# Greasy Contacts Beside Paired Charges: An Antibody Fv Against a PTS IIA Subunit

The target was a PTS sugar transporter subunit IIA from Lactobacillaceae, a member of a family that relays phosphate during bacterial sugar uptake. The binder was an antibody Fv, the paired variable domains of a heavy and a light chain.

Target sequence: MKDYETRDNLFRSICNELENKHVIKKNFVEQLEEREKVSSTAFGRVAIPHSLQMDALKTQGYIALSPKGIKWGDNENEVNLVFLLAVNKNNKSSYRNIFDDLSQIAVDPKNIVLLIHTKTYKEFIDKLASLL

Starting binder: VH: EVKLHQSGAELVNPGASVKISCKAPGYLFGYPSTEWVKQRPGHGLEWIGEIFPFFGFINYNEKFKDKATFTADTSSNTAYMQLSSLTSDDSAVYYCAKLRDGYWGQGTTVTVSS VL: DIELTQSPSSMYASLGERVTITCKASQDVSIRLNWFQQKPGKSPKTLIYHATKLQDGVPSRFSGSGSGQDYSLIISSLEFEDMGIYYCLQRNSLPFTFGGGTKLELK

Predicted complex (target, then binder):
């Protein structure tokens, strides 16, 4: 897992990787920034950055876990868990269910505590699935 | 218990519009969606659609896409549904809901005079 | 649209009786099936979500079961306050749809 100090560092690093994998278009970082200007996608210790356009080439999530915290924009909020979503809006039932499930996990601080104490990607994914 | 609070009953003329509000606690408003449901005796319950104010998208039931318009005001934690070109078929009780979490508003009765 | 068929449409039951209400979906709804109760003049109250999970504040006499297309709501021992209309709701595929309801009355 990479160590990110700020939201902007996280956006730049992840979007470069997703673009290289042909998941997103080049303007996705600008879309993420545009969405954050409307209101922060952070909710307590979790953030769910996404675009309003939902015009990614593929639907794919990227998970960042930072026990030390990531400074989330100018409001000095720190998040420990980021679900960055690239969404292709071809199937409304599918992507709305993803947002519905992730928001359910994010609103309960106990879920975040459980997830940040996992030690491997597999342990994290297994724990995440059990919370759904 | 968490409650969704809706605006009061409306008596309106045919052809007019009405706008129903639904206020939620701040921690609930953006997560999950706010959904809207129509209930008439003899016609059961119908899902009108949903708005995800935090994620910035809307899903309408196709039956209502030309009848209902959803908006939201994140500064006041309030979702809105506007019903346009009202007819007697639009007379019903309308609920806002967060159906995944099991929360329902108290309902808003809309009566379209004949 | 996914059609939900509830059975029975109405029933009478005695206090203490075990009551079972069924909901059959026209397609697989993958346990994204909720049950709620509505009393006359009142807003609905959710009882069960994800087919089997009891909503907070709902008495343990309520339970849900099922998968795929076939789901049941069970009241293990009927209480007076359980009178009302019961609905199933699928939240798997848009548009979300409701069952026609089951009216439960005291015998």
């Amino acid at each position: 897992m990479k160590d990110y100090e700020t939201r902007d560092n996280l956006f730049r690093s992840i979007c470069n990787e997703l673009e290289n994998k042909h998941v997103i278009k080049k303007n996705f970082v600008e879309q993420l920034e545009e969405r954050e200007k409307v209101s922060s996608t952070a909710f307590g210790r979790v953030a769910i950055p996404h675009s309003l356009q939902m015009d990614a080439l593929k639907t794919q999530g990227y998970i960042a876990l930072s026990p030390k915290g990531i400074k989330w924009g100018d409001n000095e909020n720190e998040v420990n868990l980021v679900f960055l979503l690239a969404v292709n809006k071809n199937n409304k039932s599918s992507y709305r269910n993803i947002f519905d499930d992730l928001s359910q996990i994010a609103v309960d601080p106990k879920n975040i505590v459980l997830l940040i104490h996992t030690k491997t990607y597999k342990e994290f994914i297994d724990k995440l699935a059990s919370l759904l | 218990e968490v409650k969704l609070h809706q605006s009061g009953a409306e008596l309106v003329n045919p052809g007019a519009s009405v706008k129903i509000s639904c206020k939620a606690p701040g921690y609930l408003f953006g997560y999950p969606s706010t959904e809207w449901v129509k209930q008439r005796p003899g016609h059961g319950l119908e899902w009108i659609g949903e708005i995800f104010p935090f994620f910035g998208f809307i899903n309408y039931n196709e039956k209502f896409k030309d009848k209902a318009t959803f908006t939201a005001d994140t500064s006041s934690n309030t979702a809105y549904m506007q019903l346009s070109s009202l007819t007697s078929d639009d007379s019903a009780v309308y609920y806002c809901a967060k159906l995944r979490d099991g929360y329902w508003g108290q309902g808003t009765t809309v009566t379209v005079s004949s | 649209d996914i059609e939900l068929t509830q059975s029975p449409s109405s029933m009478y039951a005695s206090l203490g009786e075990r009551v079972t209400i069924t909901c059959k979906a026209s397609q697989d709804v993958s346990i994204r099936l909720n049950w709620f109760q509505q009393k006359p003049g009142k807003s609905p109250k959710t009882l069960i979500y994800h087919a089997t999970k009891l909503q907070d504040g709902v008495p343990s006499r309520f339970s849900g079961s099922g998968s795929g297309q076939d789901y049941s709501l069970i009241i293990s021992s009927l209480e007076f306050e359980d009178m009302g209309i019961y609905y199933c709701l699928q939240r798997n595929s848009l548009p979300f749809t409701f069952g026609g309801g089951t009216k439960l009355e005291l015998k």

The prefixes H: and L: mark heavy- and light-chain residues of the binder; residues without a prefix belong to the target. Numbering runs sequentially along each chain.

The site posed a mixed chemical problem. Its loops offered a hydrophobic patch around Phe43 and Ile48, while a neighbouring helix displayed basic Arg96 close to acidic Asp100 and Asp101. A binder had to bury greasy side chains and also place each charge opposite its partner. The starting design set a row of CDR-H2 phenylalanines over the loops, H:Glu50 against Arg96, and H:Arg100 and L:Arg32 near the aspartates. Structures and outcomes alike were computed by a structure prediction model, and no experiment has confirmed them.

1. When H:tyrosine 31 to phenylalanine was introduced into the starting design, predicted binding improved, and the variant became the current lead. This CDR-H1 residue touched Phe43, Ser103 and Val107 both before and after, while H:Phe54 gained contact with Phe43 and Ile48. The tyrosine hydroxyl had made no hydrogen bond to the target, so its loss probably cost little in these partly greasy surroundings.

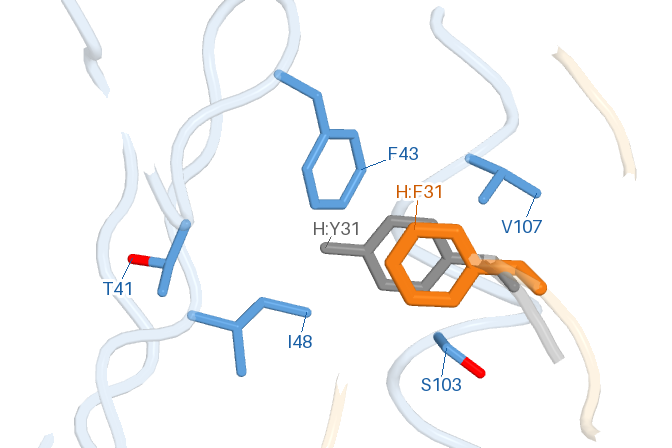
H:tyrosine 31 to phenylalanine, with the old side chain gray, the new one orange, and target residues including Phe43, Ser103 and Val107 blue. Throughout, dashed lines are the polar contacts of just the one model drawn; some don't hold up in repeat predictions, and the text doesn't count them.

2. The variant with H:phenylalanine 55 to glutamine and H:arginine 100 to asparagine was expected to bind far less avidly than the current lead, which was kept. In CDR-H2, H:Phe55 had lain against Ile48, His50, Phe99 and Ser103; glutamine kept only His50 and added a backbone hydrogen bond to Arg35. In CDR-H3, H:Asn100 lost arginine's salt bridge with Asp100. The pose shifted too. A polar amide was probably a poor stand-in for the aromatic ring, though the two changes cannot be separated.

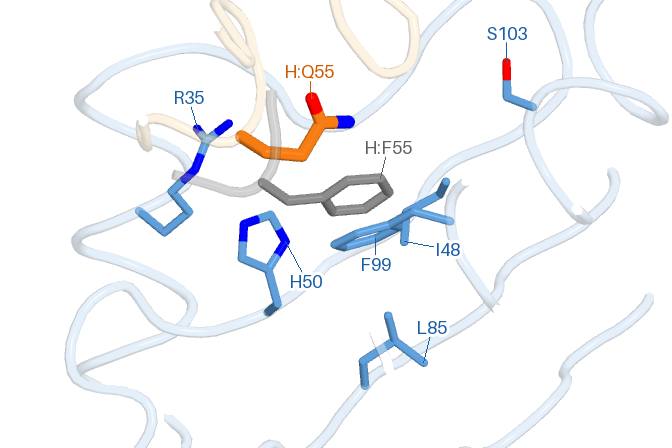
H:phenylalanine 55 to glutamine, shown with target residues including Arg35, Ile48, His50 and Phe99.

3. What H:phenylalanine 54 to leucine, H:phenylalanine 55 to glutamine and L:arginine 91 to glycine did to predicted binding was weaken it greatly, so the lead stood. H:Phe54, in CDR-H2, had covered Thr41, Phe43, Ile48 and His50; leucine kept only a backbone hydrogen bond to Arg35. H:Gln55 lost Ile48 but formed a hydrogen bond to Ser103. In CDR-L3, L:Gly91 gave up a salt bridge with Asp100. The lost hydrophobic contact is a likely contributor, but no single change can be blamed.

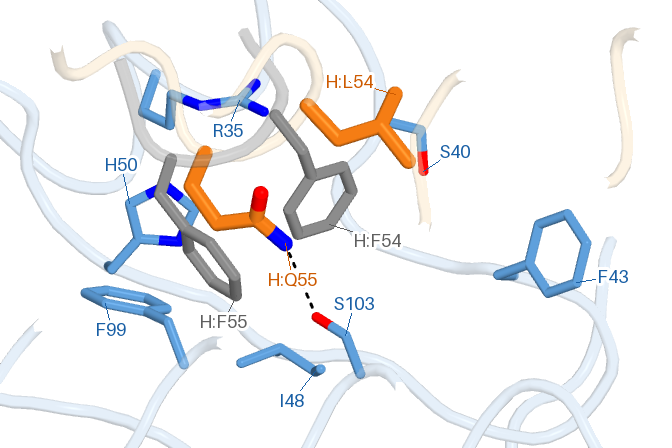
H:phenylalanine 54 to leucine and H:phenylalanine 55 to glutamine, shown with target residues including Arg35, Phe43, Ile48 and His50.

4. When H:phenylalanine 55 to glutamate and H:arginine 100 to asparagine were put into the current lead, predicted affinity for the target fell, and the lead was retained. H:Glu55 formed a salt bridge with Arg35 and a hydrogen bond to His50, and it touched Leu52 and Met54 in a shifted pose. It left Ile48 and Phe99, however, and H:Asn100 again lacked the salt bridge with Asp100. The new charge pair apparently did not repay the combined losses.

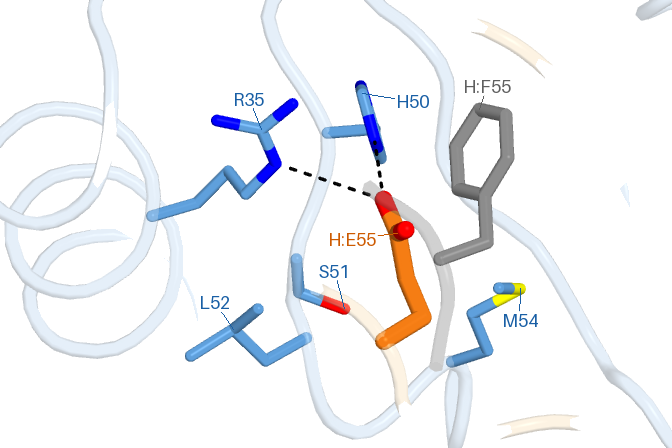
H:phenylalanine 55 to glutamate, with the old binder laid onto the new pose and target residues including Arg35, His50 and Met54.

5. When H:phenylalanine 31 to leucine, H:serine 33 to histidine and H:phenylalanine 57 to leucine were introduced into the current lead, predicted binding improved, and this variant took over as lead. H:Leu31 held Phe43, Ser103 and Val107. H:His33, also in CDR-H1, lost serine's hydrogen bond to Arg96 and only grazed Arg96 and Asp100. In CDR-H2, H:Leu57 kept Arg96 but gave up Tyr95 and Phe99, while H:Phe52 gained Ser103. These contacts do not explain the gain, nor show which change produced it.

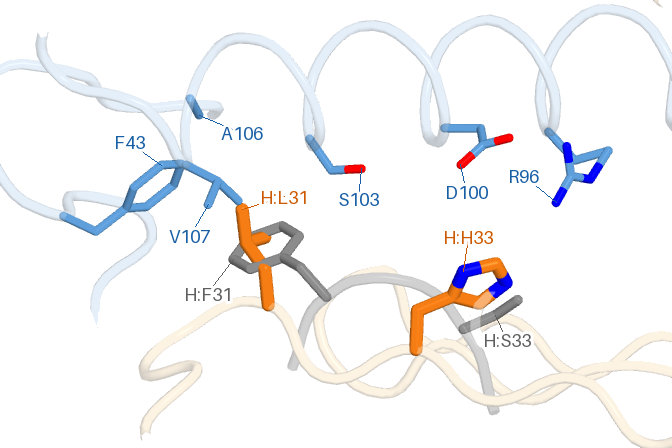
H:phenylalanine 31 to leucine and H:serine 33 to histidine, shown with target residues including Phe43, Arg96, Asp100 and Ser103.

6. The variant with H:leucine 31 to tyrosine and H:phenylalanine 55 to glutamine was expected to bind far less avidly than the current lead, which was kept. H:Tyr31 retained Ser103 but lost Phe43 and Val107. H:Gln55 gained a hydrogen bond to Ser103 and lost Ile48, and H:Phe54 also moved off Ile48. Both changes added polarity where the lead had offered hydrophobic surface, which may be why the pair failed.

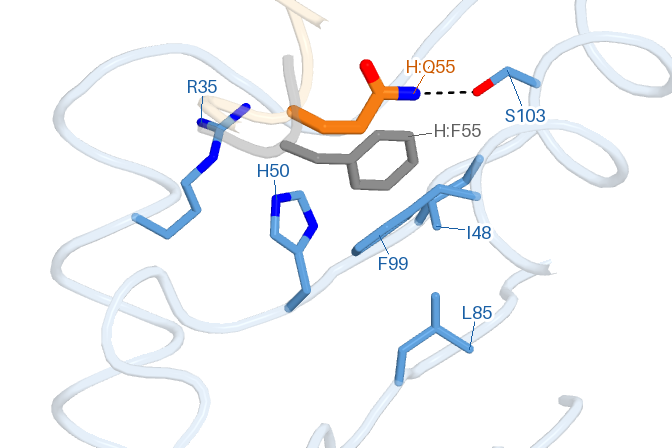
H:phenylalanine 55 to glutamine, shown with target residues including Ile48, His50, Phe99 and Ser103.

7. What H:glutamate 50 to glutamine did to predicted binding was weaken it greatly, and the lead stood. This CDR-H2 glutamate had formed a salt bridge with Arg96. In the variant the binder adopted a different pose, leaving glutamine with only a slight contact at Ala129. The likely reason is charge: glutamine is similar in size but neutral, so it cannot form that salt bridge.

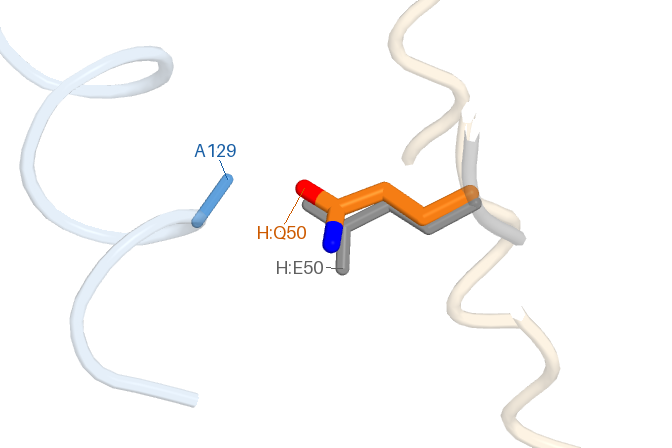
H:glutamate 50 to glutamine, with the old binder laid onto the new pose and target residue Ala129.

8. When H:asparagine 59 to tryptophan was put into the current lead, predicted affinity for the target fell sharply, and the lead was retained. Asparagine, in CDR-H2, had made only slight contact with Lys92 and Arg96. Tryptophan lay firmly against both and against Tyr95, while neighbouring H:Leu57 exchanged Arg96 for Phe99. More contact did not mean better predicted binding here; the large side chain may have disturbed its neighbours.

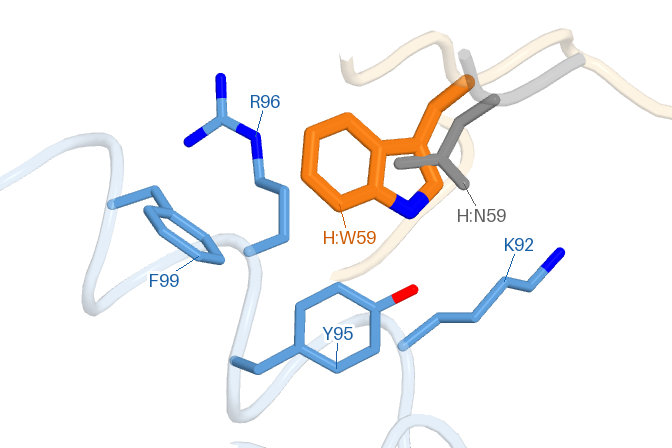
H:asparagine 59 to tryptophan, shown with target residues Lys92, Tyr95, Arg96 and Phe99.

9. When H:arginine 100 to glutamate, L:arginine 32 to glutamate and L:histidine 50 to asparagine were introduced into the current lead, predicted binding declined greatly, and the lead was kept. The arginines had formed salt bridges with Asp100 and Asp101 respectively. In a different pose, H:Glu100 bonded to Ser93 and touched Asn97, while L:Glu32, in CDR-L1, met Lys92 and Ser93. L:Asn50, in CDR-L2, lost a slight contact with Leu132. Reversing two positive charges near the aspartates probably replaced attraction with repulsion.

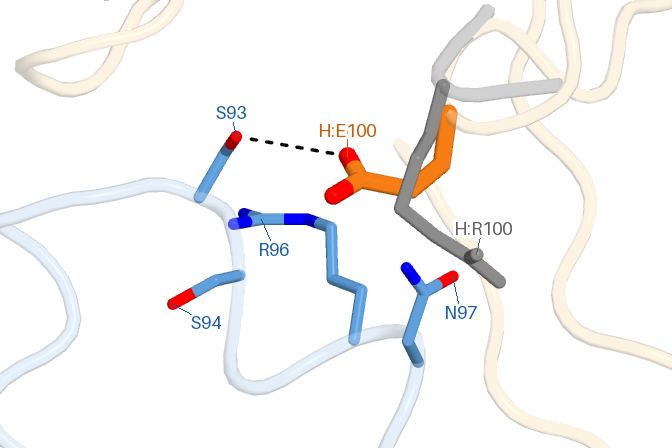
H:arginine 100 to glutamate, with the old binder laid onto the new pose and target residues including Ser93, Arg96 and Asn97.

10. The variant with H:phenylalanine 54 to tryptophan and L:leucine 94 to valine was expected to bind far less avidly than the current lead, which remained in place. H:Trp54 kept Thr41, Ile48 and His50 but lost Phe43 and its backbone hydrogen bond to His50. L:Val94, in CDR-L3, preserved leucine's contacts with Lys92, Ser93 and Arg96. H:Leu31 also lost Phe43. Tryptophan's extra bulk may have suited this pocket poorly, but the pair leaves that unproven.

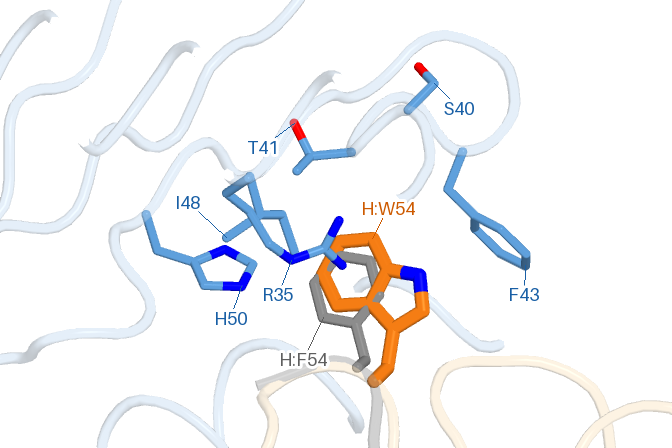
H:phenylalanine 54 to tryptophan, shown with target residues including Arg35, Phe43, Ile48 and His50.

11. What H:histidine 33 to tyrosine did to predicted binding was weaken it, and the lead was retained. The histidine had made slight contact with Arg96 and Asp100; tyrosine made no lasting contact with the target. Nearby, H:Leu57 lost Arg96, while H:Glu50 gained contact with it. The larger ring may have disturbed this neighbourhood, though the contacts offer only modest support.

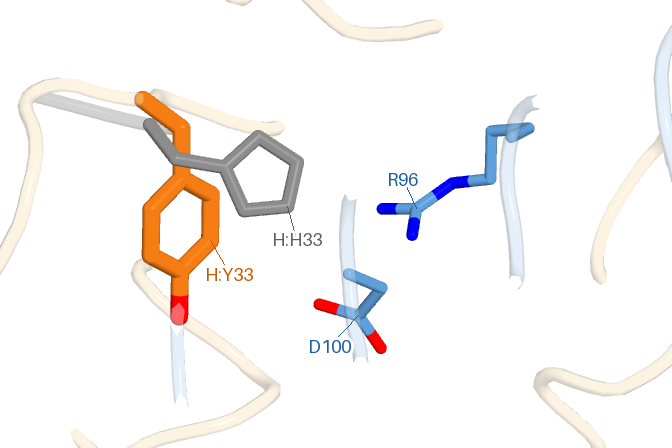
H:histidine 33 to tyrosine, shown with target residues Arg96 and Asp100.

12. When H:phenylalanine 52 to glycine, L:arginine 91 to phenylalanine and L:asparagine 92 to glutamine were put into the current lead, predicted affinity for the target fell sharply, and the lead stood. H:Phe52, in CDR-H2, had covered Phe99 and Ser103; glycine touched nothing. L:Phe91 lost the salt bridge with Asp100, whereas L:Gln92 kept its backbone hydrogen bond to Asn97. Glycine has no side chain to fill the space, a probable part of a shared loss.

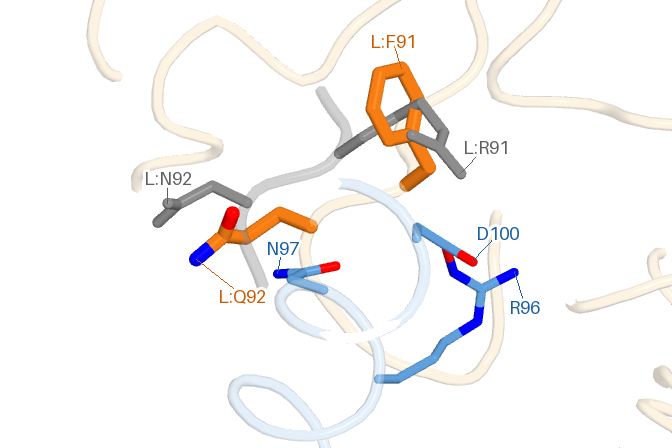
L:arginine 91 to phenylalanine and L:asparagine 92 to glutamine, shown with target residues Arg96, Asn97 and Asp100.

13. When H:histidine 33 to tyrosine and L:leucine 94 to tryptophan were introduced into the current lead, predicted binding declined greatly, and the lead was kept. H:Tyr33 again lacked lasting contact. L:Trp94 held Lys92 and Arg96 but lost Ser93, including a backbone hydrogen bond, and L:Lys53 and L:Asn92 lost their hydrogen bonds too. Since the tyrosine alone had cost less, the bulky tryptophan probably added to the damage.

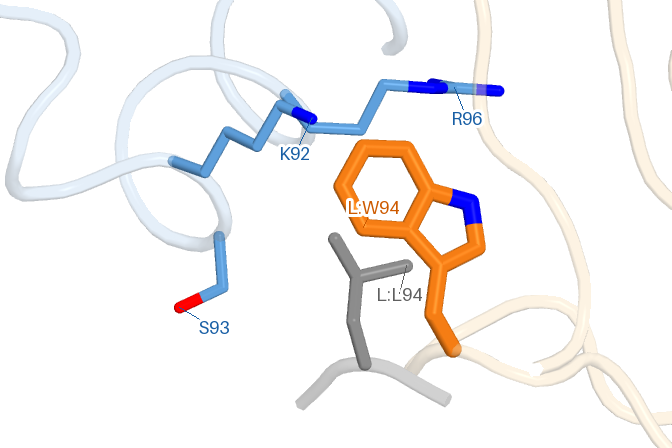
L:leucine 94 to tryptophan, shown with target residues Lys92, Ser93 and Arg96.

14. The variant with H:phenylalanine 52 to arginine was expected to bind far less avidly than the current lead, which was retained. Arginine gained a salt bridge with Asp100 and a hydrogen bond to Ser103, but it lost Phe99 and sat close to Arg96. Repulsion between the two positive charges, together with the lost aromatic contact, plausibly outweighed the new polar bonds.

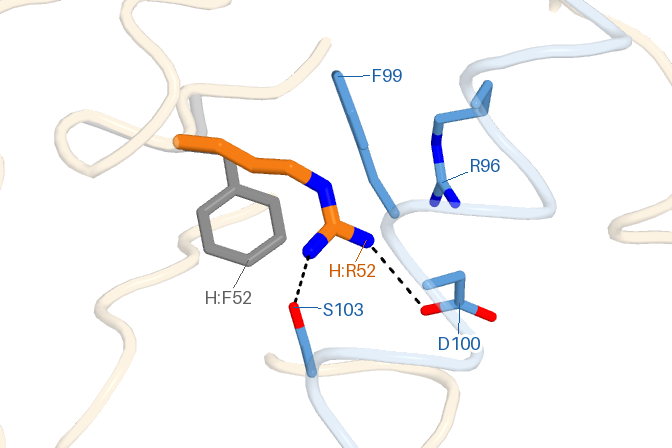
H:phenylalanine 52 to arginine, shown with target residues Arg96, Phe99, Asp100 and Ser103.

15. What H:phenylalanine 54 to tryptophan and H:arginine 100 to tyrosine did to predicted binding was weaken it, so the lead stood. H:Trp54 kept its backbone hydrogen bonds to Arg35 and His50 but lost Phe43 and Ile48. H:Tyr100 touched Asp100, Asp101 and Gln104 and formed a hydrogen bond to Asp101, yet, being neutral, it could not replace arginine's salt bridge. Either loss may have mattered.

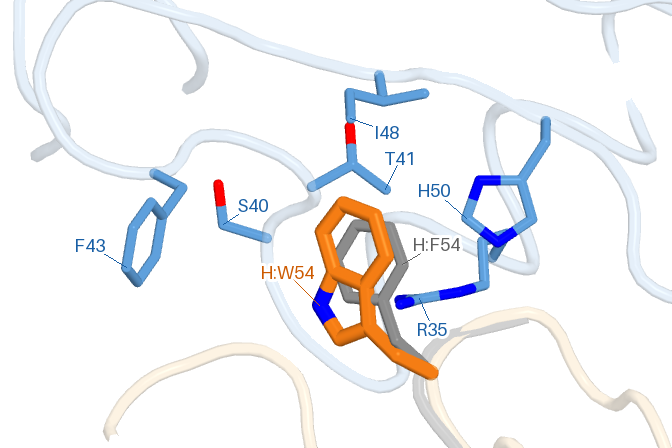
H:phenylalanine 54 to tryptophan, shown with target residues including Arg35, Thr41, Phe43 and Ile48.

16. When L:serine 30 to lysine and L:leucine 94 to isoleucine were put into the current lead, predicted affinity for the target rose, and the variant became the new lead. L:Lys30, in CDR-L1, made no lasting contact, just like the serine. L:Ile94 reproduced leucine's contacts with Lys92, Ser93 and Arg96. Elsewhere, L:Arg91 lost its salt bridge with Asp100, and H:Glu35 came near that same acidic residue. The contacts do not explain the gain.

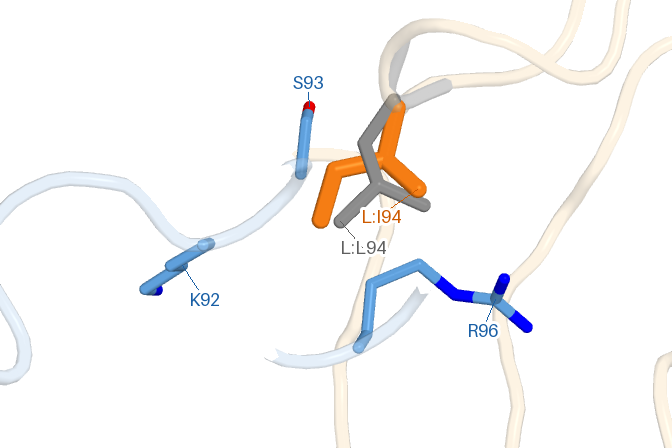
L:leucine 94 to isoleucine, shown with target residues Lys92, Ser93 and Arg96.

This last variant was the best design overall, predicted to bind far better than the starting one. It carried H:Leu31, H:His33, H:Leu57, L:Lys30 and L:Ile94.

Final binder: VH: EVKLHQSGAELVNPGASVKISCKAPGYLFGLPHTEWVKQRPGHGLEWIGEIFPFFGLINYNEKFKDKATFTADTSSNTAYMQLSSLTSDDSAVYYCAKLRDGYWGQGTTVTVSS VL: DIELTQSPSSMYASLGERVTITCKASQDVKIRLNWFQQKPGKSPKTLIYHATKLQDGVPSRFSGSGSGQDYSLIISSLEFEDMGIYYCLQRNSIPFTFGGGTKLELK

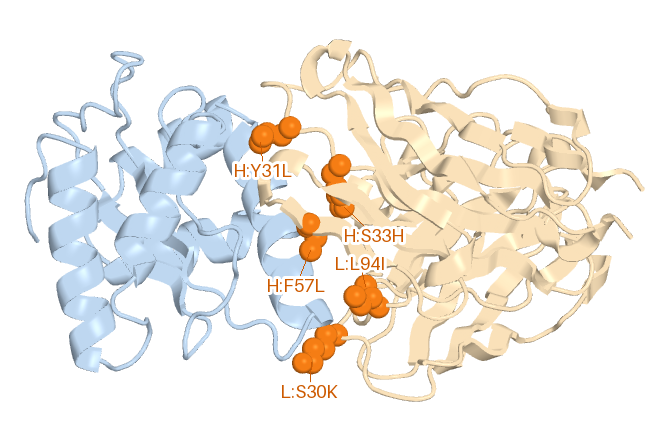
The whole final complex, with the target pale blue, the binder pale orange, and side chains that differ from the start as orange spheres.

What does this target want from a binder? The predictions favor a hydrophobic CDR-H2 surface over the loops and helix. Phenylalanine was the best residue tried at H:52, H:54 and H:55. Arginine at H:52 failed on its own; the evidence against glycine there, and against every substitute at H:54 and H:55, came from combined changes. At H:31, phenylalanine beat tyrosine directly, and leucine served well within a successful group. Leucine at H:57 belonged to that same group, so its own effect is unknown.

Charge must match its partner. The predictions strongly favor an acidic residue at H:50 opposite Arg96. They also favor arginine at H:100, facing Asp100 and Asp101, although its replacements were always tested alongside other changes. L:Arg32 probably plays a similar part beside Asp101. L:Arg91 is less certain, because the final design did without its salt bridge.

At L:94, a medium-sized aliphatic side chain such as leucine or isoleucine looks suitable, and tryptophan looks too large. Bulk is also best avoided at H:59, where tryptophan failed alone, and at H:33, where tyrosine fared worse than histidine. The general lesson is that added contacts or a new polar bond do not guarantee a gain: the predictions favor side chains that suit their surroundings without disturbing their neighbours.